Engineering an antibody Fv against a cyclic nucleotide-binding domain

The target is a cyclic nucleotide-binding domain-containing protein from Hyphomicrobiales bacteria. The site combines its N-terminal segment, neighbouring strands and a largely hydrophobic helical patch.

The target sequence is: MTIEKCINEYDASEMIFEEGSTGRELFVVLDGKVDIVKNSGADRTVIVTLGKGEFFGEMAVIDGSARSASAVAAIAGTRVMRINHARFVYLVSQQPAFALMIMDALSKRLRASNAVNFRTAAP

The starting heavy-chain and light-chain variable domains are: VH: EVQLVQSGAEVKKPGASVKVSCKASGYTFTYTSMHWVRQAPGQGLEWIGYILSAVNLITYRRKFQGRVTMTADTSTSTVYMELSSLRSEDTAVYYCARLRRSSSTGEITMYWGQGTLVTVSS VL: DVQVTQSPSSLSASVGDRVTITCRSSQSDDDDDDDDDVSWYLHKPGKAPQLLIYESSNRASGVPDRFSGSGSGTDFTLTISSLQPEDFATYYCQQEDFLSATFGQGTKVEIK

Predicted structure:
């Protein structure tokens, strides 16, 4: 009952959250694709496209900061699971495998960032 | 329409294991999640556990910890519940169940399997 | 583990009666600035359970208006405003956490 209430489906180009907003939720892509988008003046830049099994919004849920980019469903039928801060802390405390999955994903992102420098953040 | 179809009734001896399957039909789920519930004769409903395989989330009720294993095969839209070290009090009808929230209306629909009778007797 | 107790354990009523069943949790969670998520189920012998109420007060798809849920904290109520012949069943509340759930012991409703 509880987890399945947190799964939303989106149409193509539908906003999941906007850059600068104050949400404290982590999202996991269950199906489809999500674009992480940053505005730089009049330009919009897709920083990364996330697929099934990948997550986003972790910085706000971990450190409380405002959303550093927008998240937009890239294709129709995109499904994401929404996890608020209290549930994220609960999952980390009760499910070490979930925490390791997050750490593995962050490690992969760090390696990718090191290989390509920060061109997606600095046009 | 969406249906959850469970494997057939089983008779087992004490100390054995049973593995009950639950397959979604009529609509292909793109991720696998399932609750398991049982009812022993003359008893109430008892929640056993939950699996969401896309993020490796598996939770069992404490009394079943160490005896129950839930697994999923997303390619066949099938979830399995295996209960080991069977006792006579494990005789029950076992149900799989899944919820779906409509993203357009927020409405909840719940799907149940038909139930699987597991009988543990010597 | 959370314990969930229903009251009464059984009752007899006539068609048209208002029926009230209560559900009490042994704990209010530490996240009590958030929803205590209670569901109500109807169960008849030989059939799968049927969800009636989710999130304490929302009717599931296809559930008649005569069923309503209310409550918060540790105390929750299912009300059947006008009992019908098909409402003869056993009713369960279920308290839900994010990853787990606990059923009450059930309330058998018998039609006089």

Numbering is sequential along each chain and follows no antibody scheme. All structures and outcomes here are computed predictions, not measurements.

At the start, the third loops of both antibody chains meet target residues M1 to K5. The first heavy-chain loop lies against target I7, L30 and D31, and the second reaches target M81 and L91. Each design is built on the best one so far, called the reference, and compared with it.

Design 1 introduces heavy-chain L99A. Next to the starting reference, this variant is predicted to bind better. Alanine keeps this third-loop position against target M1 and E4, although a backbone hydrogen bond to E4 disappears. Heavy-chain Y31 and R101 now reach E4 too, suggesting that the smaller side chain lets its neighbours settle around the glutamate. This design becomes the reference.

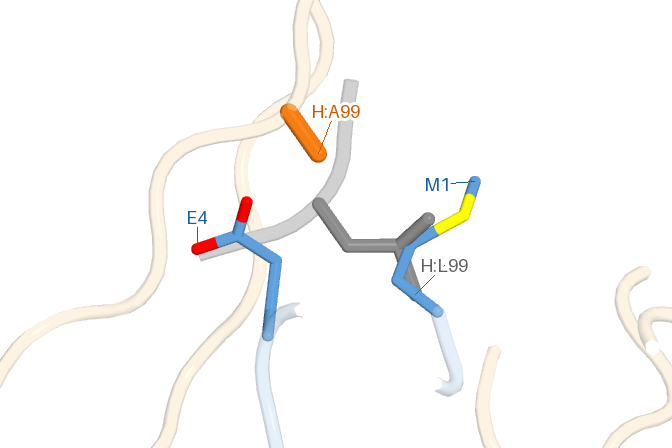
Heavy-chain L99A is shown beside target M1 and E4, with the old side chain gray, the new one orange and target residues blue. These views use one predicted model apiece and draw its polar contacts as dashes; a bond that most other predictions lack is treated as absent in the text.

Design 2 combines heavy-chain Y31R+L52F+I58Y with light-chain D35T and is expected to bind far less avidly. Heavy-chain R31 forms a salt bridge with target D31 but gives up the tyrosine's hydrogen bond to target E4 and its packing against I7, L30 and R79. That loss may outweigh the extra contacts of heavy-chain F52 and Y58, although the pose shifts and no mutation is isolated.

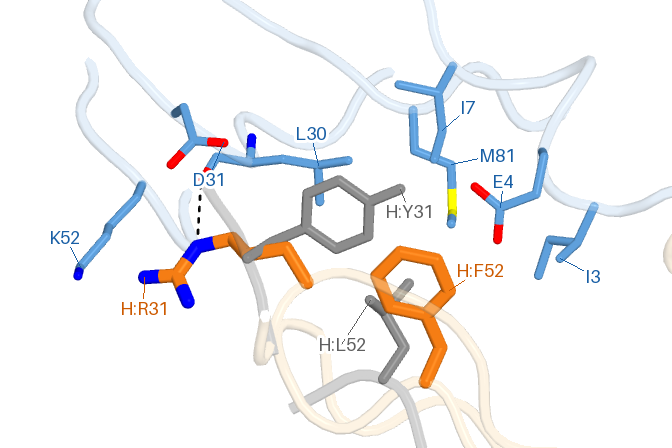
Heavy-chain Y31R+L52F is shown with target I3, E4, I7, L30, D31 and M81.

Design 3 examines heavy-chain L52V, in the second loop. Predicted binding is diminished. Valine still touches target M81, but the antibody shifts, and heavy-chain Y31 loses target E4 and I7. The longer leucine may help seat the neighbouring loop.

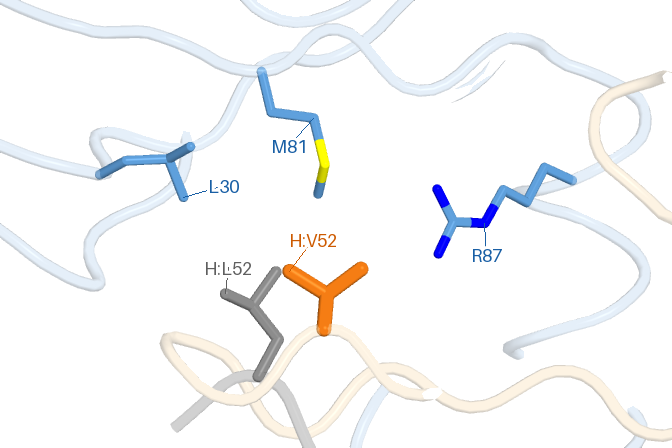
Heavy-chain L52V is shown with target L30, M81 and R87.

Design 4 carries heavy-chain A99L+R101Y and light-chain E96D+F98L. Compared with the reference, it shows a large loss of predicted affinity. It reverses the earlier alanine mutation, and the shorter light-chain D96 loses the hydrogen bond to the backbone of target M1. Either could contribute, but their effects cannot be separated from those of the other mutations.

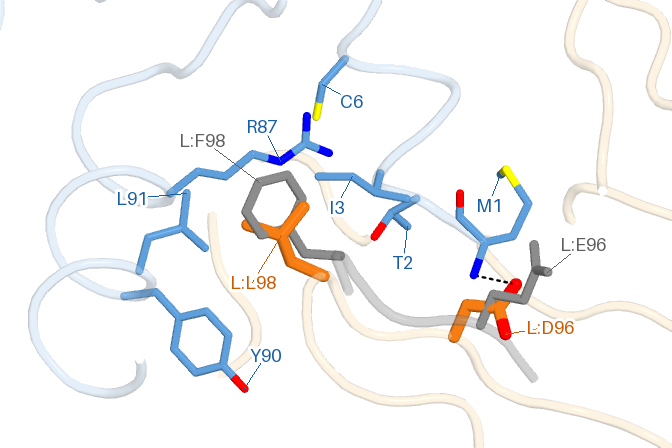
Light-chain E96D+F98L is shown with target M1, T2, I3, R87, Y90 and L91.

Design 5 makes light-chain D37E, in the first loop. The variant is modelled to bind about as well as the reference. Glutamate preserves the salt bridge to target K5 and trades a hydrogen bond to target T2 for packing against M1 and K5. Either acid seems to serve, and aspartate stays.

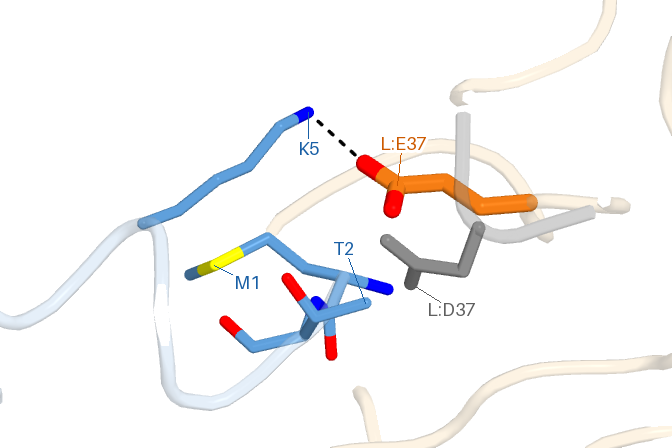
Light-chain D37E is shown with target M1, T2 and K5.

With heavy-chain L57R, design 6 is expected to bind far less avidly. The second-loop leucine rests against target L91 and F98, whereas arginine leaves them and hydrogen-bonds to target Q95. A polar contact appears to be poor compensation for uncovering this hydrophobic patch.

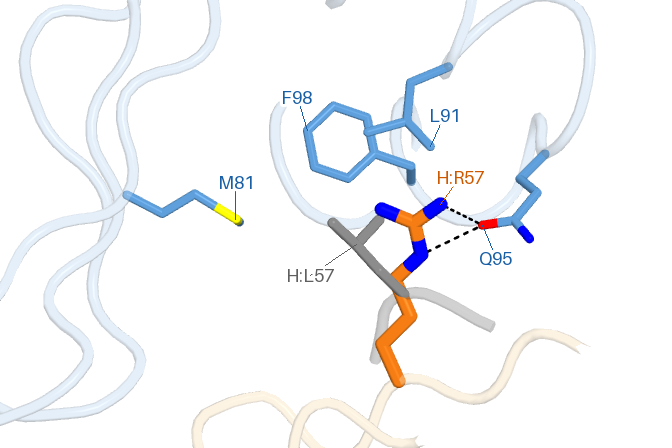
Heavy-chain L57R is shown with target L91, Q95 and F98.

Design 7 examines heavy-chain N56R+L57I+R100I+R101Y. Predicted binding is enhanced. Where asparagine only grazed target Q95, heavy-chain R56 lies against target A97 and M101. Heavy-chain I57 keeps target L91 and exchanges target F98 for I3. Heavy-chain Y101 covers target K5 as well as E4, while heavy-chain position 100 makes no lasting contact before or after. Broader packing plausibly explains the gain, though this comparison cannot apportion it. All four mutations enter the reference.

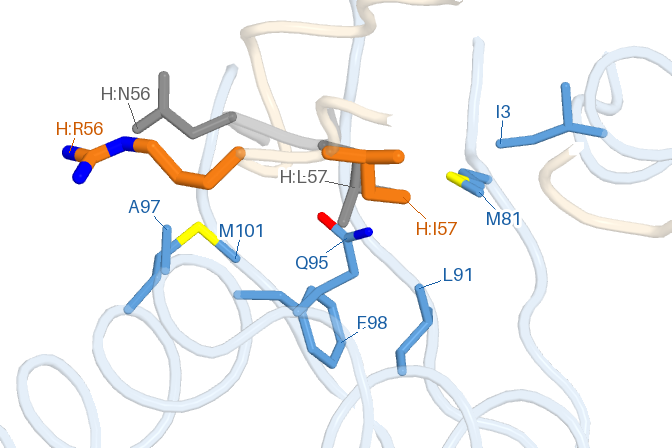
Heavy-chain N56R+L57I is shown with target I3, L91, Q95, A97, F98 and M101.

Design 8 carries heavy-chain A99L and light-chain E96D+D97T+F98I. Against the new reference, its computed affinity falls sharply. Light-chain F98 spans target T2, I3, C6, R87 and L91, but isoleucine reaches only I3 and R87. The ring may be better shaped to bridge the two helices, although the restored heavy-chain leucine could also contribute to the fall.

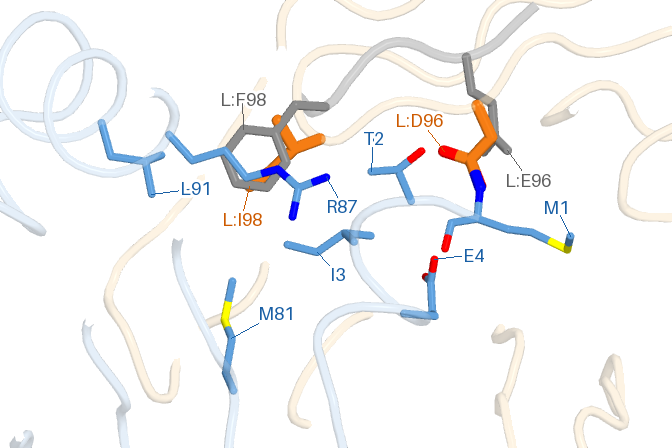
Light-chain E96D+F98I is shown with target M1, T2, I3, R87 and L91.

Design 9 joins heavy-chain R56N+Y101R to light-chain D37E+L99F. It is predicted to bind worse than the reference. The heavy-chain reversions lose target A97 and loosen contact with target E4 and K5. Light-chain F99 adds target R87 to the leucine's contacts with Y90 and L91, but any benefit seems insufficient to offset the other changes.

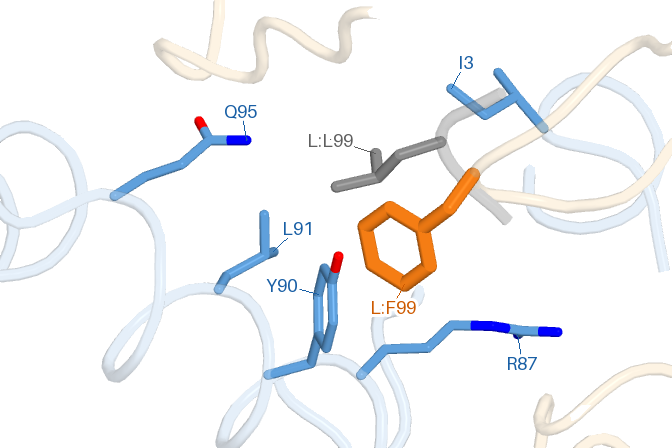
Light-chain L99F is shown with target R87, Y90 and L91.

With light-chain D37E alone on the current reference, design 10 is expected to bind much as before. Hydrogen bonds to target T2 give way to a salt bridge with target K5, apparently an even exchange. The mutation is not kept.

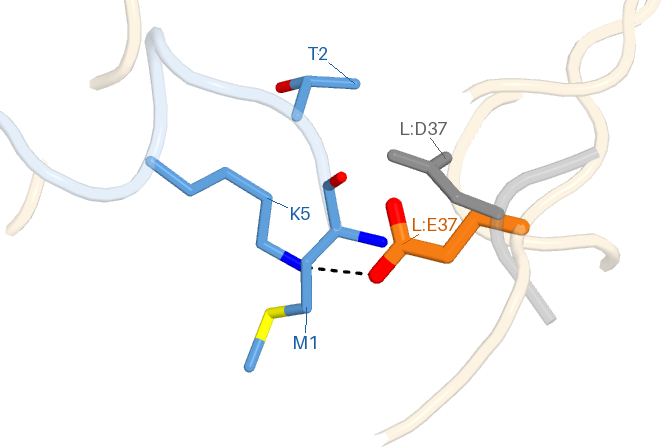
Light-chain D37E is shown beside target M1, T2 and K5.

Design 11 examines heavy-chain T30R+R56V with light-chain D37K+F98I. Modelled binding is greatly diminished. Heavy-chain R30 pairs with target D31 but approaches the like charge of target R79, and heavy-chain V56 only skims the helical patch. Light-chain K37 loses the hydrogen bonds to target T2, while light-chain I98 again covers less than phenylalanine. The cost may be spread across these sites.

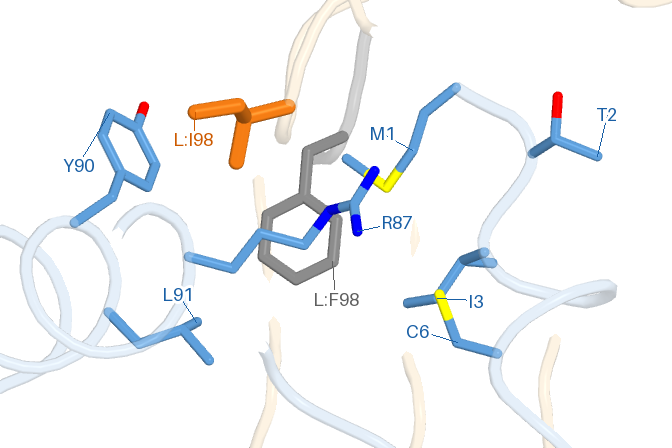
Light-chain F98I is shown with target T2, I3, C6, R87, Y90 and L91.

Design 12 carries heavy-chain Y101D and shows a large loss of predicted affinity relative to the reference. Aspartate makes little contact where the ring lay against target E4 and K5. It also brings a negative charge near E4, so repulsion probably compounds the lost packing.

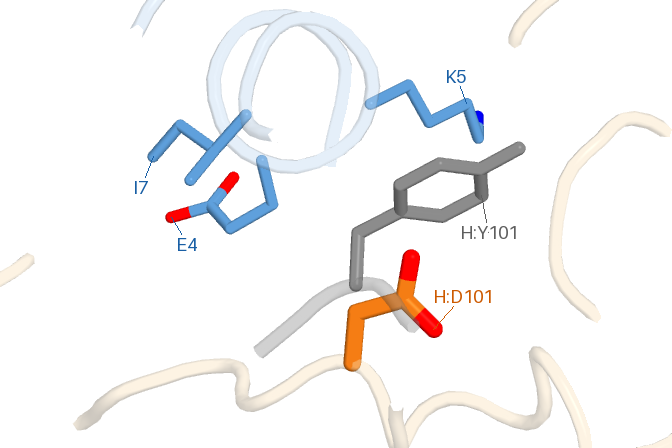
Heavy-chain Y101D is shown with target E4, K5 and I7.

Design 13, the heavy-chain Y50S variant, is computed to bind worse than the reference. This second-loop tyrosine touches target I3, whereas serine finds no stable partner. Heavy-chain L52 picks up contact with I3, but apparently cannot replace the large ring.

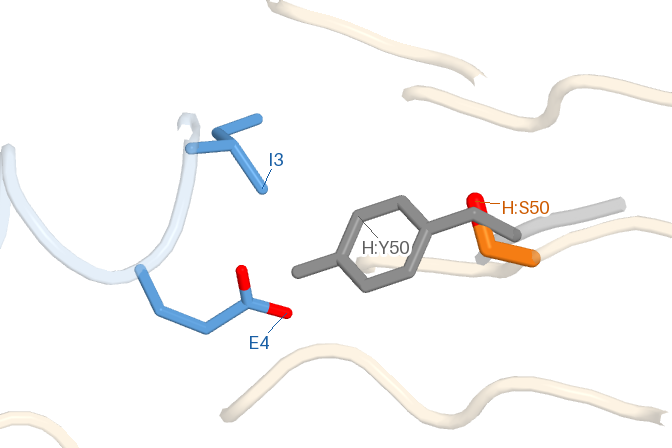
Heavy-chain Y50S is shown with target I3 and E4.

With heavy-chain Y31L, design 14 is expected to bind far less avidly. Leucine retains target L30 but misses I7, and the adjacent heavy-chain T30 loses its packing against target D31 and its backbone hydrogen bond to target K52. Hydrophobicity alone seems insufficient here without the tyrosine's reach.

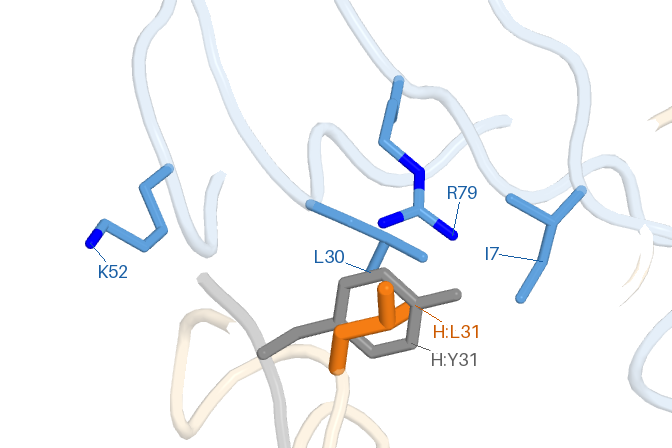
Heavy-chain Y31L is shown with target I7, L30, K52 and R79.

Design 15 examines heavy-chain Y50W+V55Y+R56M with light-chain D97N. Predicted binding is strongly reduced. Heavy-chain Y55 gains contacts, including a hydrogen bond to the backbone of target G53, but abandons target M81 and F98. Heavy-chain M56 loses the arginine's packing, while W50 still meets target I3. The reshaped second loop may fit less snugly, though no single cause is established.

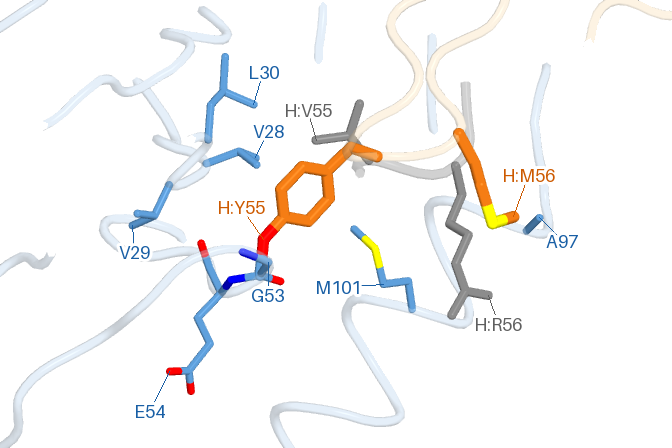
Heavy-chain V55Y+R56M is shown with target V28, L30, G53, A97 and M101.

Design 16 carries heavy-chain R56Y+I57L+Y101F+S103Y. Its modelled affinity is far below that of the reference. Heavy-chain F101 only brushes target E4 and R79, and heavy-chain Y103 loses the serine's hydrogen bond to the backbone of target E9. Added bulk may displace the third loop, but the second loop also loses target A97 and I3, so the cause remains uncertain.

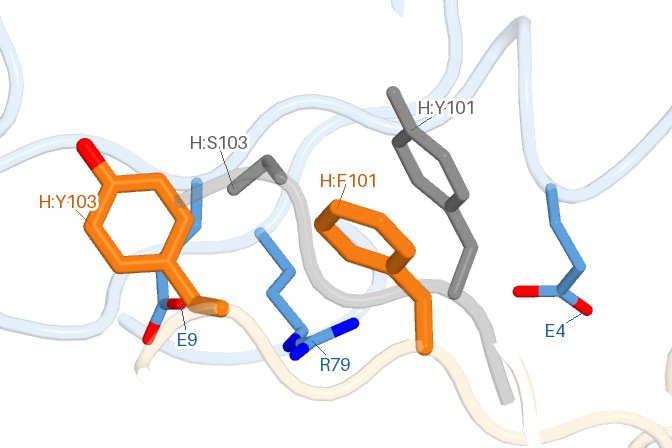
Heavy-chain Y101F+S103Y is shown with target E4, E9 and R79, with the old binder laid onto the new pose.

Design 17 makes heavy-chain Y101R alone. Next to the reference, it is predicted to bind worse. Arginine touches target E4 and hydrogen-bonds to its backbone, but loses target K5. This isolated reversion suggests that the tyrosine, by covering both residues, contributes to the gain in design 7.

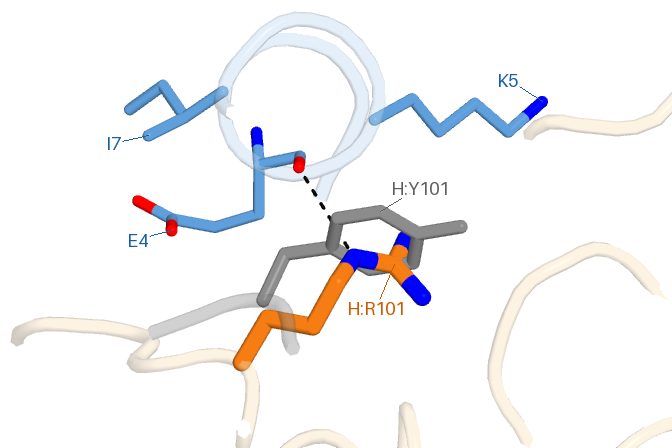
Heavy-chain Y101R is shown with target E4, K5 and I7.

The best overall is design 7, which carries heavy-chain N56R+L57I+L99A+R100I+R101Y and the original light chain. It is predicted to bind far better than the starting antibody, and its interface is modelled with confidence.

Its sequence is: VH: EVQLVQSGAEVKKPGASVKVSCKASGYTFTYTSMHWVRQAPGQGLEWIGYILSAVRIITYRRKFQGRVTMTADTSTSTVYMELSSLRSEDTAVYYCARAIYSSSTGEITMYWGQGTLVTVSS VL: DVQVTQSPSSLSASVGDRVTITCRSSQSDDDDDDDDDVSWYLHKPGKAPQLLIYESSNRASGVPDRFSGSGSGTDFTLTISSLQPEDFATYYCQQEDFLSATFGQGTKVEIK

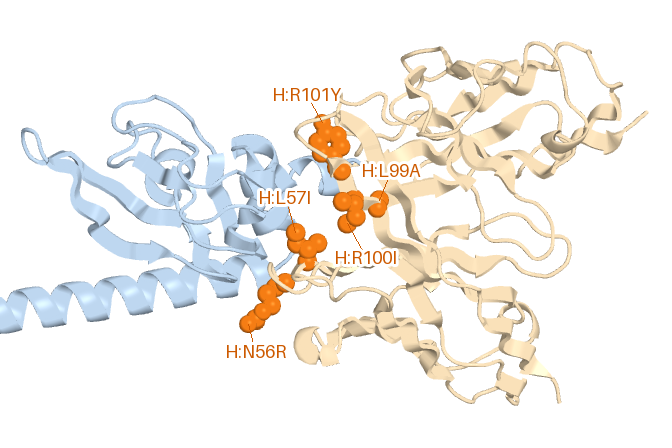
The final complex is shown with the target pale blue, the binder pale orange and side chains that differ from the start as orange spheres.

Around the target's N-terminal helix, the predictions favor a small alanine at heavy-chain 99, tyrosine at heavy-chain 101 across target E4 and K5, and tyrosine at heavy-chain 50 against target I3. Light-chain 37 accepts either acidic residue. On the strands, they favor heavy-chain Y31 spanning target I7 and L30, and heavy-chain L52 against target M81. The helical patch calls for an aliphatic side chain at heavy-chain 57, against target L91. Heavy-chain V55, R56 and S103 and light-chain E96 and F98 also appear to carry the interface, although the evidence for them comes only from combined mutations.

The predictions disfavor shrinking the contacting aromatic residues, placing an acid at heavy-chain 101 beside target E4, and trading hydrophobic packing at heavy-chain 57 for an arginine's hydrogen bond.